Mutating a nanobody against Enhancer of rudimentary homolog

The target was Enhancer of rudimentary homolog: QSHTILLVQPTKRPEGRTYADYESVNECMEGVCKMYEEHLKRMNPNSPSITYDISQLFDFIDDLADLSCLVYRADTQTYQPYNKDWIKEKIYVLLRRQAQQAGK

The starting binder was this nanobody: EVQLVESGGGLVKPGGSLRLSCAASGFTASSVITAWFRQAPGKEREFVSAINAGGSTSYARSVKGRFTISRDNAKNSLYLQMNSLRAEDTAVYYCAAKLVELEGDRIEIIYYWGQGTLVTVSS

Computed backbone of the complex, before any changes:
Amino acid sequence: QSHTILLVQPTKRPEGRTYADYESVNECMEGVCKMYEEHLKRMNPNSPSITYDISQLFDFIDDLADLSCLVYRADTQTYQPYNKDWIKEKIYVLLRRQAQQAGK
Amino acid sequence: EVQLVESGGGLVKPGGSLRLSCAASGFTASSVITAWFRQAPGKEREFVSAINAGGSTSYARSVKGRFTISRDNAKNSLYLQMNSLRAEDTAVYYCAAKLVELEGDRIEIIYYWGQGTLVTVSS
């Protein structure tokens, strides 16, 4: 479990910058997915489910002015930074794992 | 068929304790995010607690330190231990699961809910 700090700047306006911390990389990636899910819920609040192509999530990430995370490394006792492309890759892996559990 | 069935609700005095159970079927509870929500009369359904596939837990501020979520993987069941109960904890408690489906690159997220179990905290 690696403490992970997510850094988000939604637009070019720096007053919109936020951060969140998580106990693991997977929890951080779930947090990024939740950002997009809440975005979709605001556009379709009465829908019982959320559907999208992975490319739409990746476009949402690309449209953020900044998105990165800092992952704690116990072996060096430092935080390693990762960019949007790394985050997209980890999210894809996470979503595929979550989908494997259901026999729907 | 995905089903969530809550049990264990009832009447309890302030300061008391109650343990809720949720039996899951049609999916593996340890592979998804599962949660408890509650809805008091005249209010919107609100988040209480969640546990993810890795076993990490989260709690609403109003219940942290008093409620404990847990999962029994052998029984495919979710639990909520509620201690130090207060009148404002009175609500119908719902078990929920967030299921993800992926077909090609198309993602569908479906939220499943149980029918709820009533908890009344009253002297």
């Amino acid at each position: 479990q690696s403490h992970t700090i997510l850094l988000v700047q939604p637009t070019k306006r720096p007053e919109g910058r936020t951060y969140a911390d998580y106990e693991s990389v997977n929890e951080c990636m779930e947090g990024v997915c939740k950002m997009y899910e809440e975005h979709l819920k605001r556009m379709n609040p009465n829908s019982p489910s959320i559907t999208y192509d992975i490319s739409q999530l990746f476009d949402f990430i690309d449209d953020l002015a900044d998105l990165s995370c800092l992952v704690y490394r116990a072996d060096t006792q430092t935080y390693q930074p990762y960019n949007k492309d790394w985050i997209k890759e980890k999210i894809y892996v996470l979503l595929r794992r979550q989908a494997q559990q259901a026999g729907k | 068929e995905v089903q969530l069935v809550e049990s264990g609700g009832g009447l309890v005095k302030p300061g008391g304790s109650l343990r809720l159970s949720c039996a899951a079927s049609g999916f593996t509870a340890s592979s998804v995010i599962t949660a408890w929500f509650r809805q008091a009369p005249g209010k919107e359904r609100e988040f209480v607690s969640a546990i993810n596939a890795g076993g990490s837990t989260s709690y609403a501020r109003s219940v942290k330190g008093r409620f404990t979520i847990s999962r029994d993987n052998a029984k495919n069941s979710l639990y909520l231990q509620m201690n130090s109960l207060r009148a404002e904890d009175t609500a119908v408690y719902y078990c929920a699961a967030k299921l993800v489906e992926l077909e090609g690159d198309r993602i569908e997220i479906i939220y499943y809910w149980g029918q709820g179990t009533l908890v009344t905290v009253s002297s």

The site combined a target strand, S49 to D53, with helical surfaces bearing the acidic E27, E30 and E37 and the stretch from Y92 to A102. The nanobody's CDR3 ran along the strand, its D105, I107 and I109 making backbone hydrogen bonds with target I54, Y52 and I50. CDR2 met target E27, and CDR1 met target Q101. Numbering is sequential along each chain and follows no antibody scheme. All structures and binding outcomes here were predicted by computer, not measured.

The first variant, V100W with E101Q, sent computed binding down from the starting baseline. Binder V100 had rested against target Q98 and A99, while E101 only grazed A99. The variant could not be placed reliably, so crowding by tryptophan was only a possible cause.

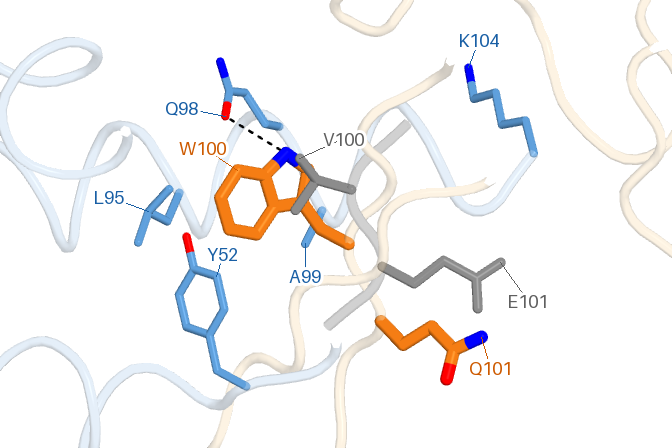
V100W and E101Q near target L95, Q98 and A99, with old side chains gray, new ones orange and target residues blue. In every panel, a dashed line is a polar contact in that particular model; the description keeps to bonds found in a majority of the models.

K98N with I107V left computed binding about the same, and neither was kept. Asparagine lost the salt bridge to target E37. Valine held the backbone bond to target Y52 and the contacts with Y52 and I54, but no longer reached L95. New packing of binder Y111 against target P48 and S49 may have offset these losses.

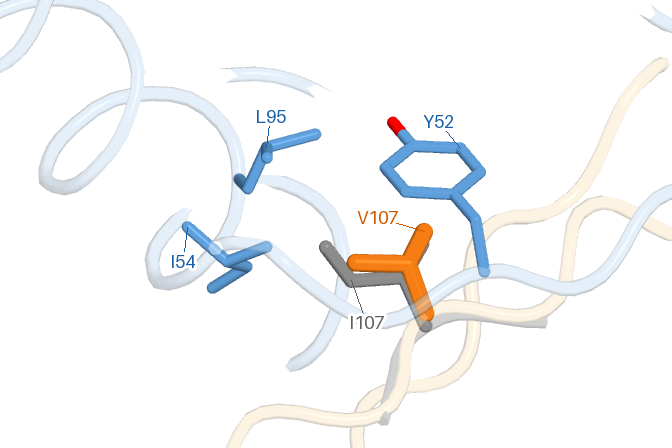
I107V beside target Y52, I54 and L95.

The pair V100D and D105I was computed to be unfavorable. No dependable pose emerged to replace the contacts of V100 with target Q98 and A99, or of D105 with target I54. Burying a carboxylate where valine had sat could have been costly, though the two mutations were not separated.

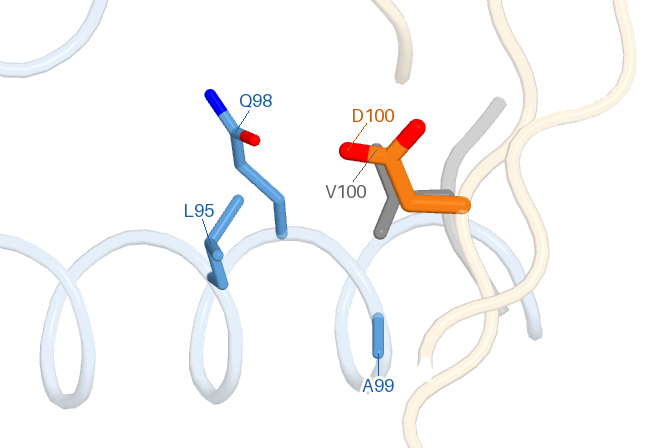
V100D with target L95, Q98 and A99.

With K98M and R106L, computed binding went down sharply. Binder K98 had formed a salt bridge with target E37, and R106 another with target D53, plus a hydrogen bond to T51. Hydrophobic side chains can supply none of these. Removing both charges beside an acidic surface may have been too much, but the new complex was too uncertain to inspect.

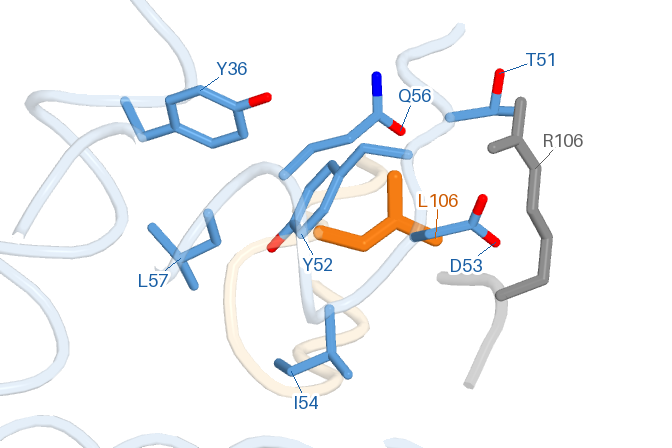
R106L laid onto the earlier design's pose, near target T51, Y52 and D53.

D105N with I109P was computed to be strongly unfavorable and gave no trustworthy pose. Both original residues had paired with the target backbone, D105 at I54 and I109 at I50. Proline lacks an amide hydrogen and fits poorly into a paired strand, which made it the likelier culprit.

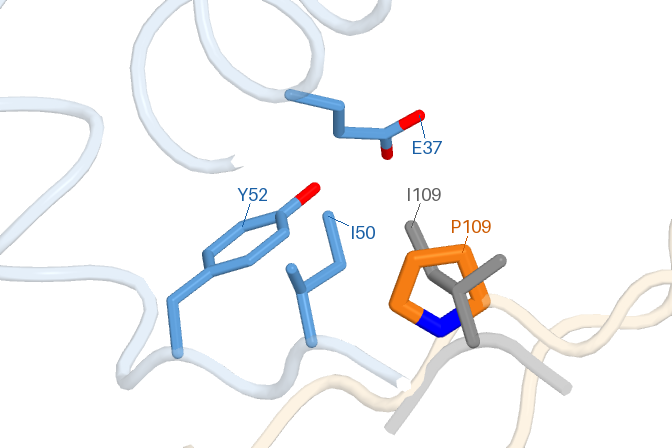
I109P beside target E37, I50 and Y52.

L99H and R106F made little difference to computed binding, and the baseline stood. Binder position 99 was marginal to the interface with either residue. Phenylalanine still lay against target T51 and Y52 but gave up arginine's hydrogen bond and salt bridge. Hydrogen bonds appeared from binder D105 to target Y92 and from binder E108 to target S49, perhaps compensating.

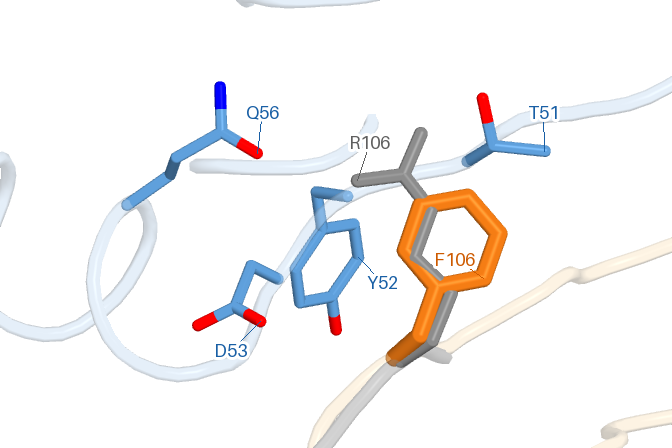
R106F alongside target T51, Y52 and D53.

Computed binding went down with I107F and I109Q. Binder I107 had nestled among target Y52, I54 and L95, and I109 had lain against target E37. The variant's placement was uncertain; a ring may have been too large for the first spot, or glutamine too polar for the second.

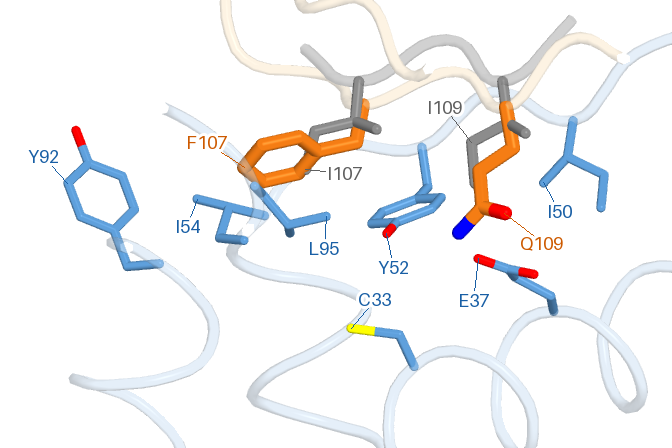
I107F and I109Q laid onto the earlier design's pose, among target E37, I50, Y52, I54 and L95.

G54E with I110T brought computed binding up, and this variant became the baseline. Glycine had made no lasting contact, whereas glutamate reached target N26 and hydrogen-bonded to it. Binder I33 and N52 also settled against target E30. Position 110 only brushed target S49 before and after, so the contacts pointed toward CDR2 without isolating its contribution.

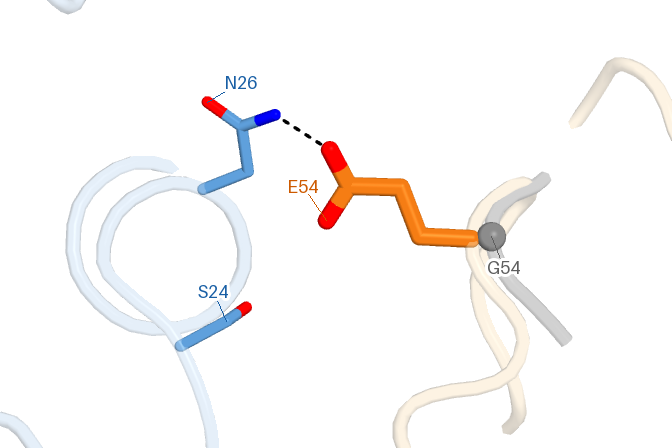
G54E near target S24 and N26.

On that baseline, I109D with Y111K drove computed binding far down, leaving no reliable pose. Binder I109 had lain against target E37, while Y111 had hydrogen-bonded to E37 and touched target I50. Aspartate at 109 would probably have faced a like charge, and neither replacement offered the same nonpolar surface.

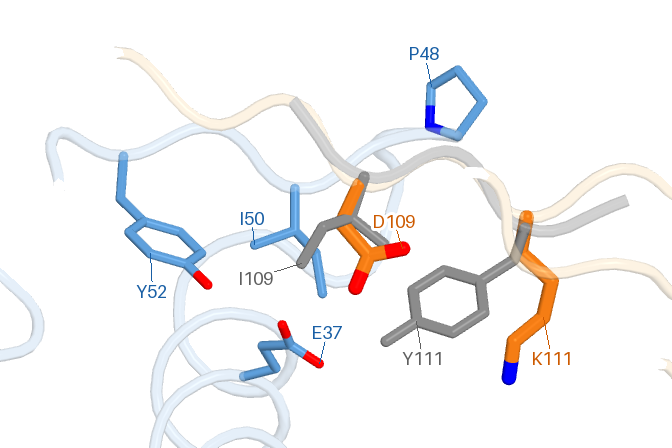
I109D and Y111K with target E37, P48, I50 and Y52.

V100W, now paired with Y111F, was computed to be highly unfavorable. Tryptophan contacted target L95 in place of Q98, and phenylalanine kept target I50 but lacked the hydroxyl for bonding to E37. Farther away, binder I33 and N52 lost target E30, and binder E54 came close to that like charge. This suggested a disturbance spreading well beyond CDR3.

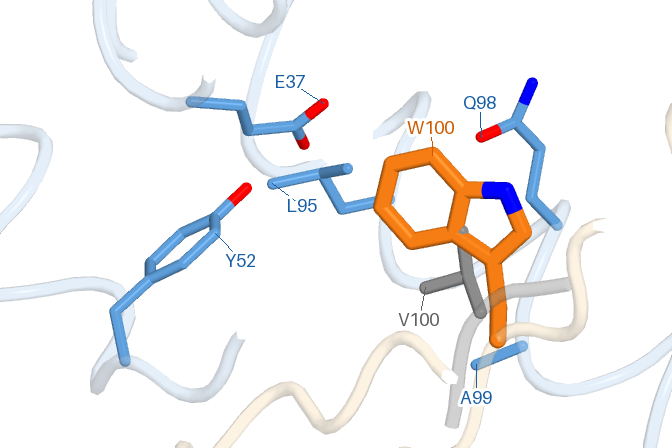
V100W among target Y52, L95, Q98 and A99.

S58R with V100P was computed to be favorable, and both were carried forward. Serine had scarcely reached target E27; arginine formed a salt bridge with it, lay against Y22 and hydrogen-bonded to the D21 backbone, a natural match for this acidic patch. Proline kept target Q98 and added A102 with little change in bulk. Binder D105 gained a hydrogen bond to target Y92 and binder I109 gained packing with target I50, although binder Y111 lost its bond to target E37.

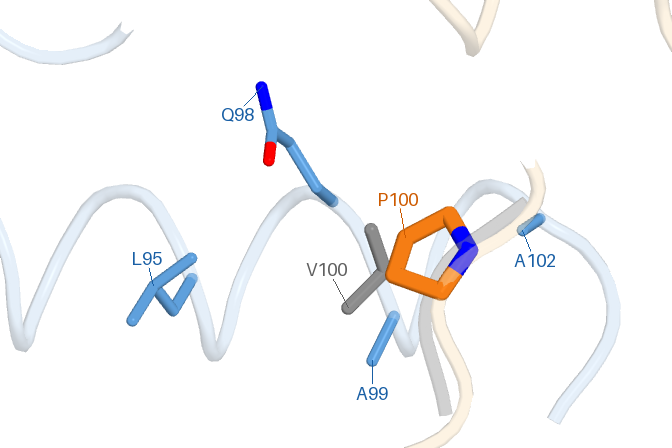
V100P beside target L95, Q98, A99 and A102.

The mutations S31D and S56Y took computed binding down. Aspartate stayed against target Q101 but lost serine's hydrogen bond to its backbone. Tyrosine reached target Q1 and S24 at the expense of the hydrogen bond to E23 and the contact with E27. The added reach apparently did not repay the loss of two short, well-placed hydrogen bonds.

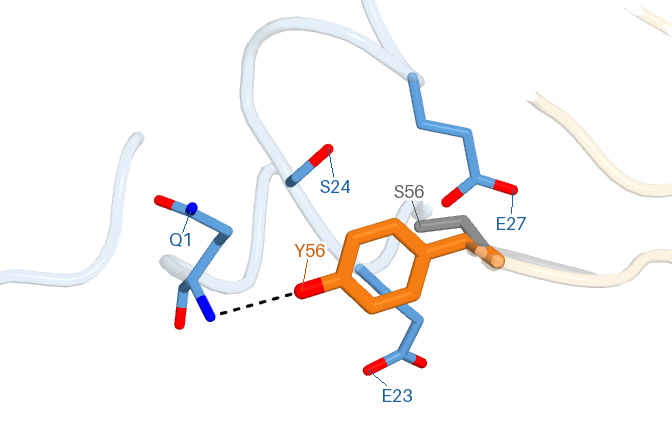
S56Y with target Q1, E23, S24 and E27.

Computed binding held roughly level with D105T and R106S, which were not adopted. Threonine preserved the backbone bond to target I54 and traded a hydrogen bond with Y92 for one with D53. In this baseline R106 merely leaned on target T51, so shortening it to serine seemed to sacrifice little.

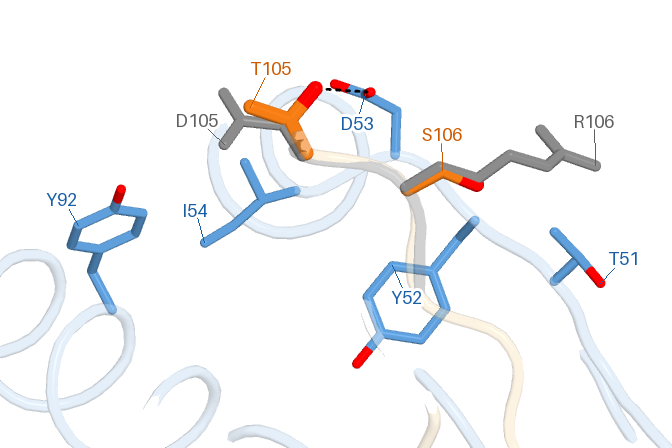
D105T and R106S near target T51, Y52, D53, I54 and Y92.

The variant carrying K98H and E108Y was computed to be unfavorable. Histidine, shorter and mostly neutral, lost the salt bridge to target E37, while tyrosine at the formerly peripheral position 108 met target D53. The whole pose shifted: binder framework residues F37 and F47 met target K34, and binder E44 paired with target R42, as contacts from CDR1 to target Q101 and CDR2 to target E30 were lost.

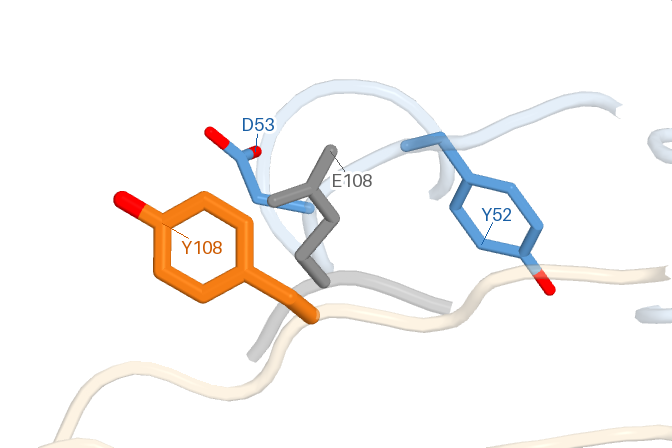
E108Y near target Y52 and D53, with the old binder laid onto the new pose.

After S56L and Y111H, computed binding went down. Leucine still touched target E23 and E27 but could not hydrogen-bond to E23, the same bond lost with tyrosine at this position. Histidine kept the backbone bond to target P48 but lost the contact with K41, and binder I109 lost its packing against target I50. Either mutation could have contributed.

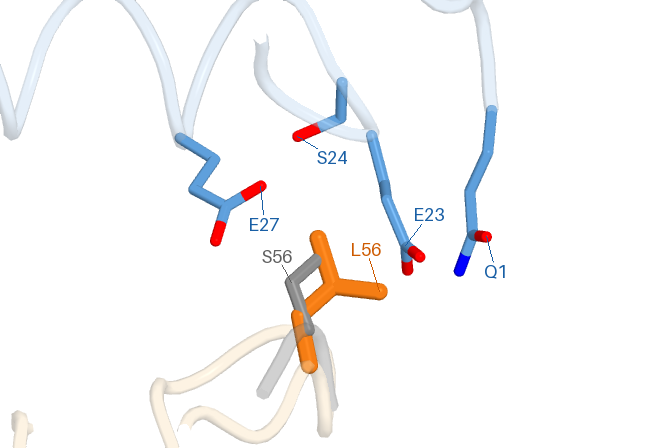
S56L beside target E23, S24 and E27.

Computed binding went up with S31N and I109V, making a new baseline. Asparagine reproduced serine's contacts with target Q101, including the hydrogen bond to its backbone. Valine retained both backbone pairing and packing with target I50 while dropping the E37 contact, and binder T110 settled against target S49. These modest changes did not clearly explain the gain.

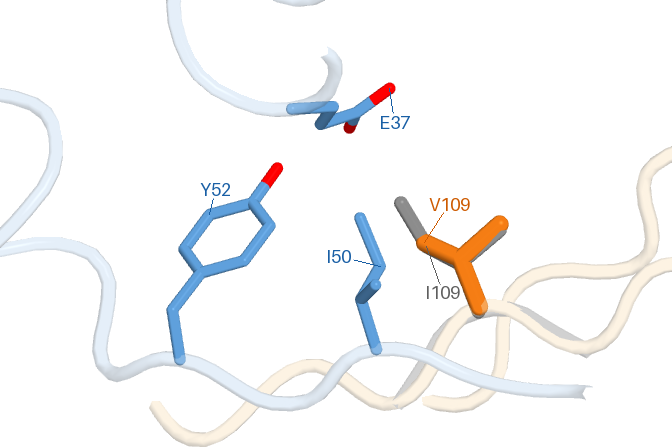
I109V with target E37, I50 and Y52.

K98R together with L102M was computed to be favorable, and both joined the baseline. Arginine maintained the salt bridge to target E37 and added a hydrogen bond to target Q98, as its branched, charged tip allows. Leucine had contacted only target R96, whereas the longer, flexible methionine spread across Y92, L95 and R96. Each plausibly helped by extending an existing interaction.

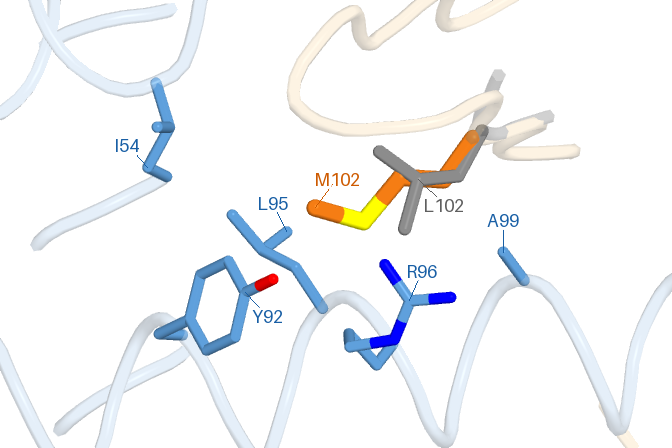
L102M among target Y92, L95 and R96.

N31R with Y111T left computed binding essentially unchanged, and the baseline was retained. Arginine touched target Q101 without bonding to its backbone. Threonine kept the backbone bond to target P48 and hydrogen-bonded to K41 instead of E37, while binder I107 slipped away from target L95. The new bond may have balanced some of the losses.

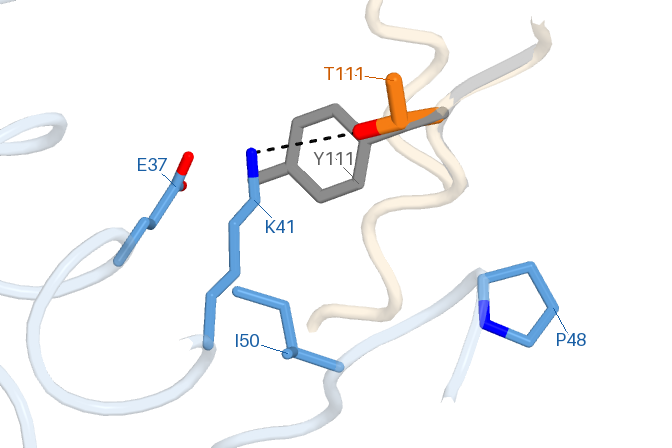
Y111T near target E37, K41, P48 and I50.

D105K and V109Y pushed computed binding steeply down. Both backbone bonds survived, but lysine lost the packing with target I54 and the hydrogen bond to Y92. Valine, which in this baseline touched target E37 as well as I50, gave way to a ring lying against Y52. Binder I33, S56 and R98 also lost interactions with target E30, E23 and Q98, respectively, as though the larger side chains had unseated the nanobody.

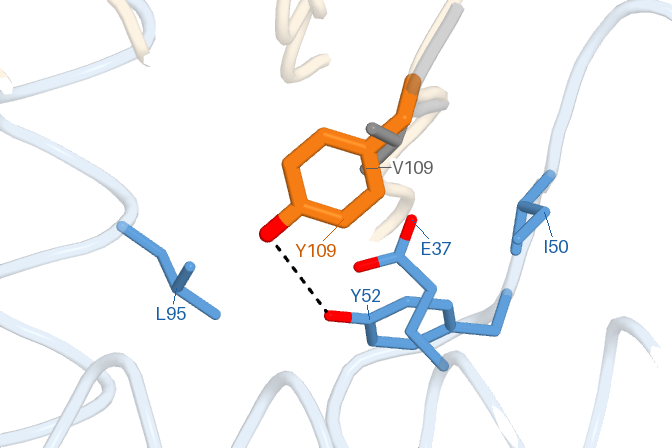
V109Y among target E37, I50, Y52 and L95.

The best design was the baseline established by K98R and L102M, which also carried S31N, G54E, S58R, V100P, I109V and I110T. Its computed binding was far above that of the start, and its interface was predicted with confidence.

Its sequence was: EVQLVESGGGLVKPGGSLRLSCAASGFTASNVITAWFRQAPGKEREFVSAINAEGSTRYARSVKGRFTISRDNAKNSLYLQMNSLRAEDTAVYYCAARLPEMEGDRIEVTYYWGQGTLVTVSS

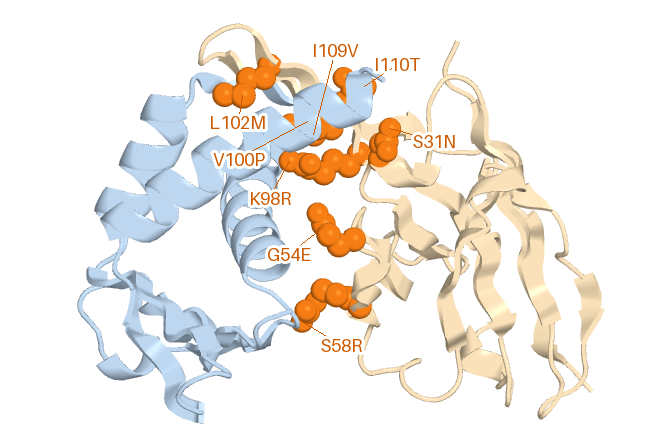
The whole final complex, with the target pale blue, the binder pale orange and side chains that differ from the start as orange spheres.

Because mutations came in pairs, preferences at single positions remained inferences. The predictions favored a CDR3 whose backbone at 105, 107, 109 and 111 paired with target I54, Y52, I50 and P48. Compact branched hydrophobes, isoleucine or valine, suited binder positions 107 and 109, while 106 tolerated both phenylalanine and serine. Against the target helix from Y92 to A102, the favored binder had a small proline at 100, a flexible methionine at 102 and an asparagine at 31 bonding to the backbone of target Q101.

Toward the target's acidic surface, the predictions favored positive charges and hydrogen-bond donors: binder R58 for E27, R98 for E37, N52 for E30 and S56 for E23. Binder Y111 also bonded to target E37, though threonine was tolerated there. The choices to avoid, each seen only in variants with lower computed binding, were tryptophan or aspartate at 100, bulky residues at 56, phenylalanine at 107, and proline, polar or aromatic residues at 109.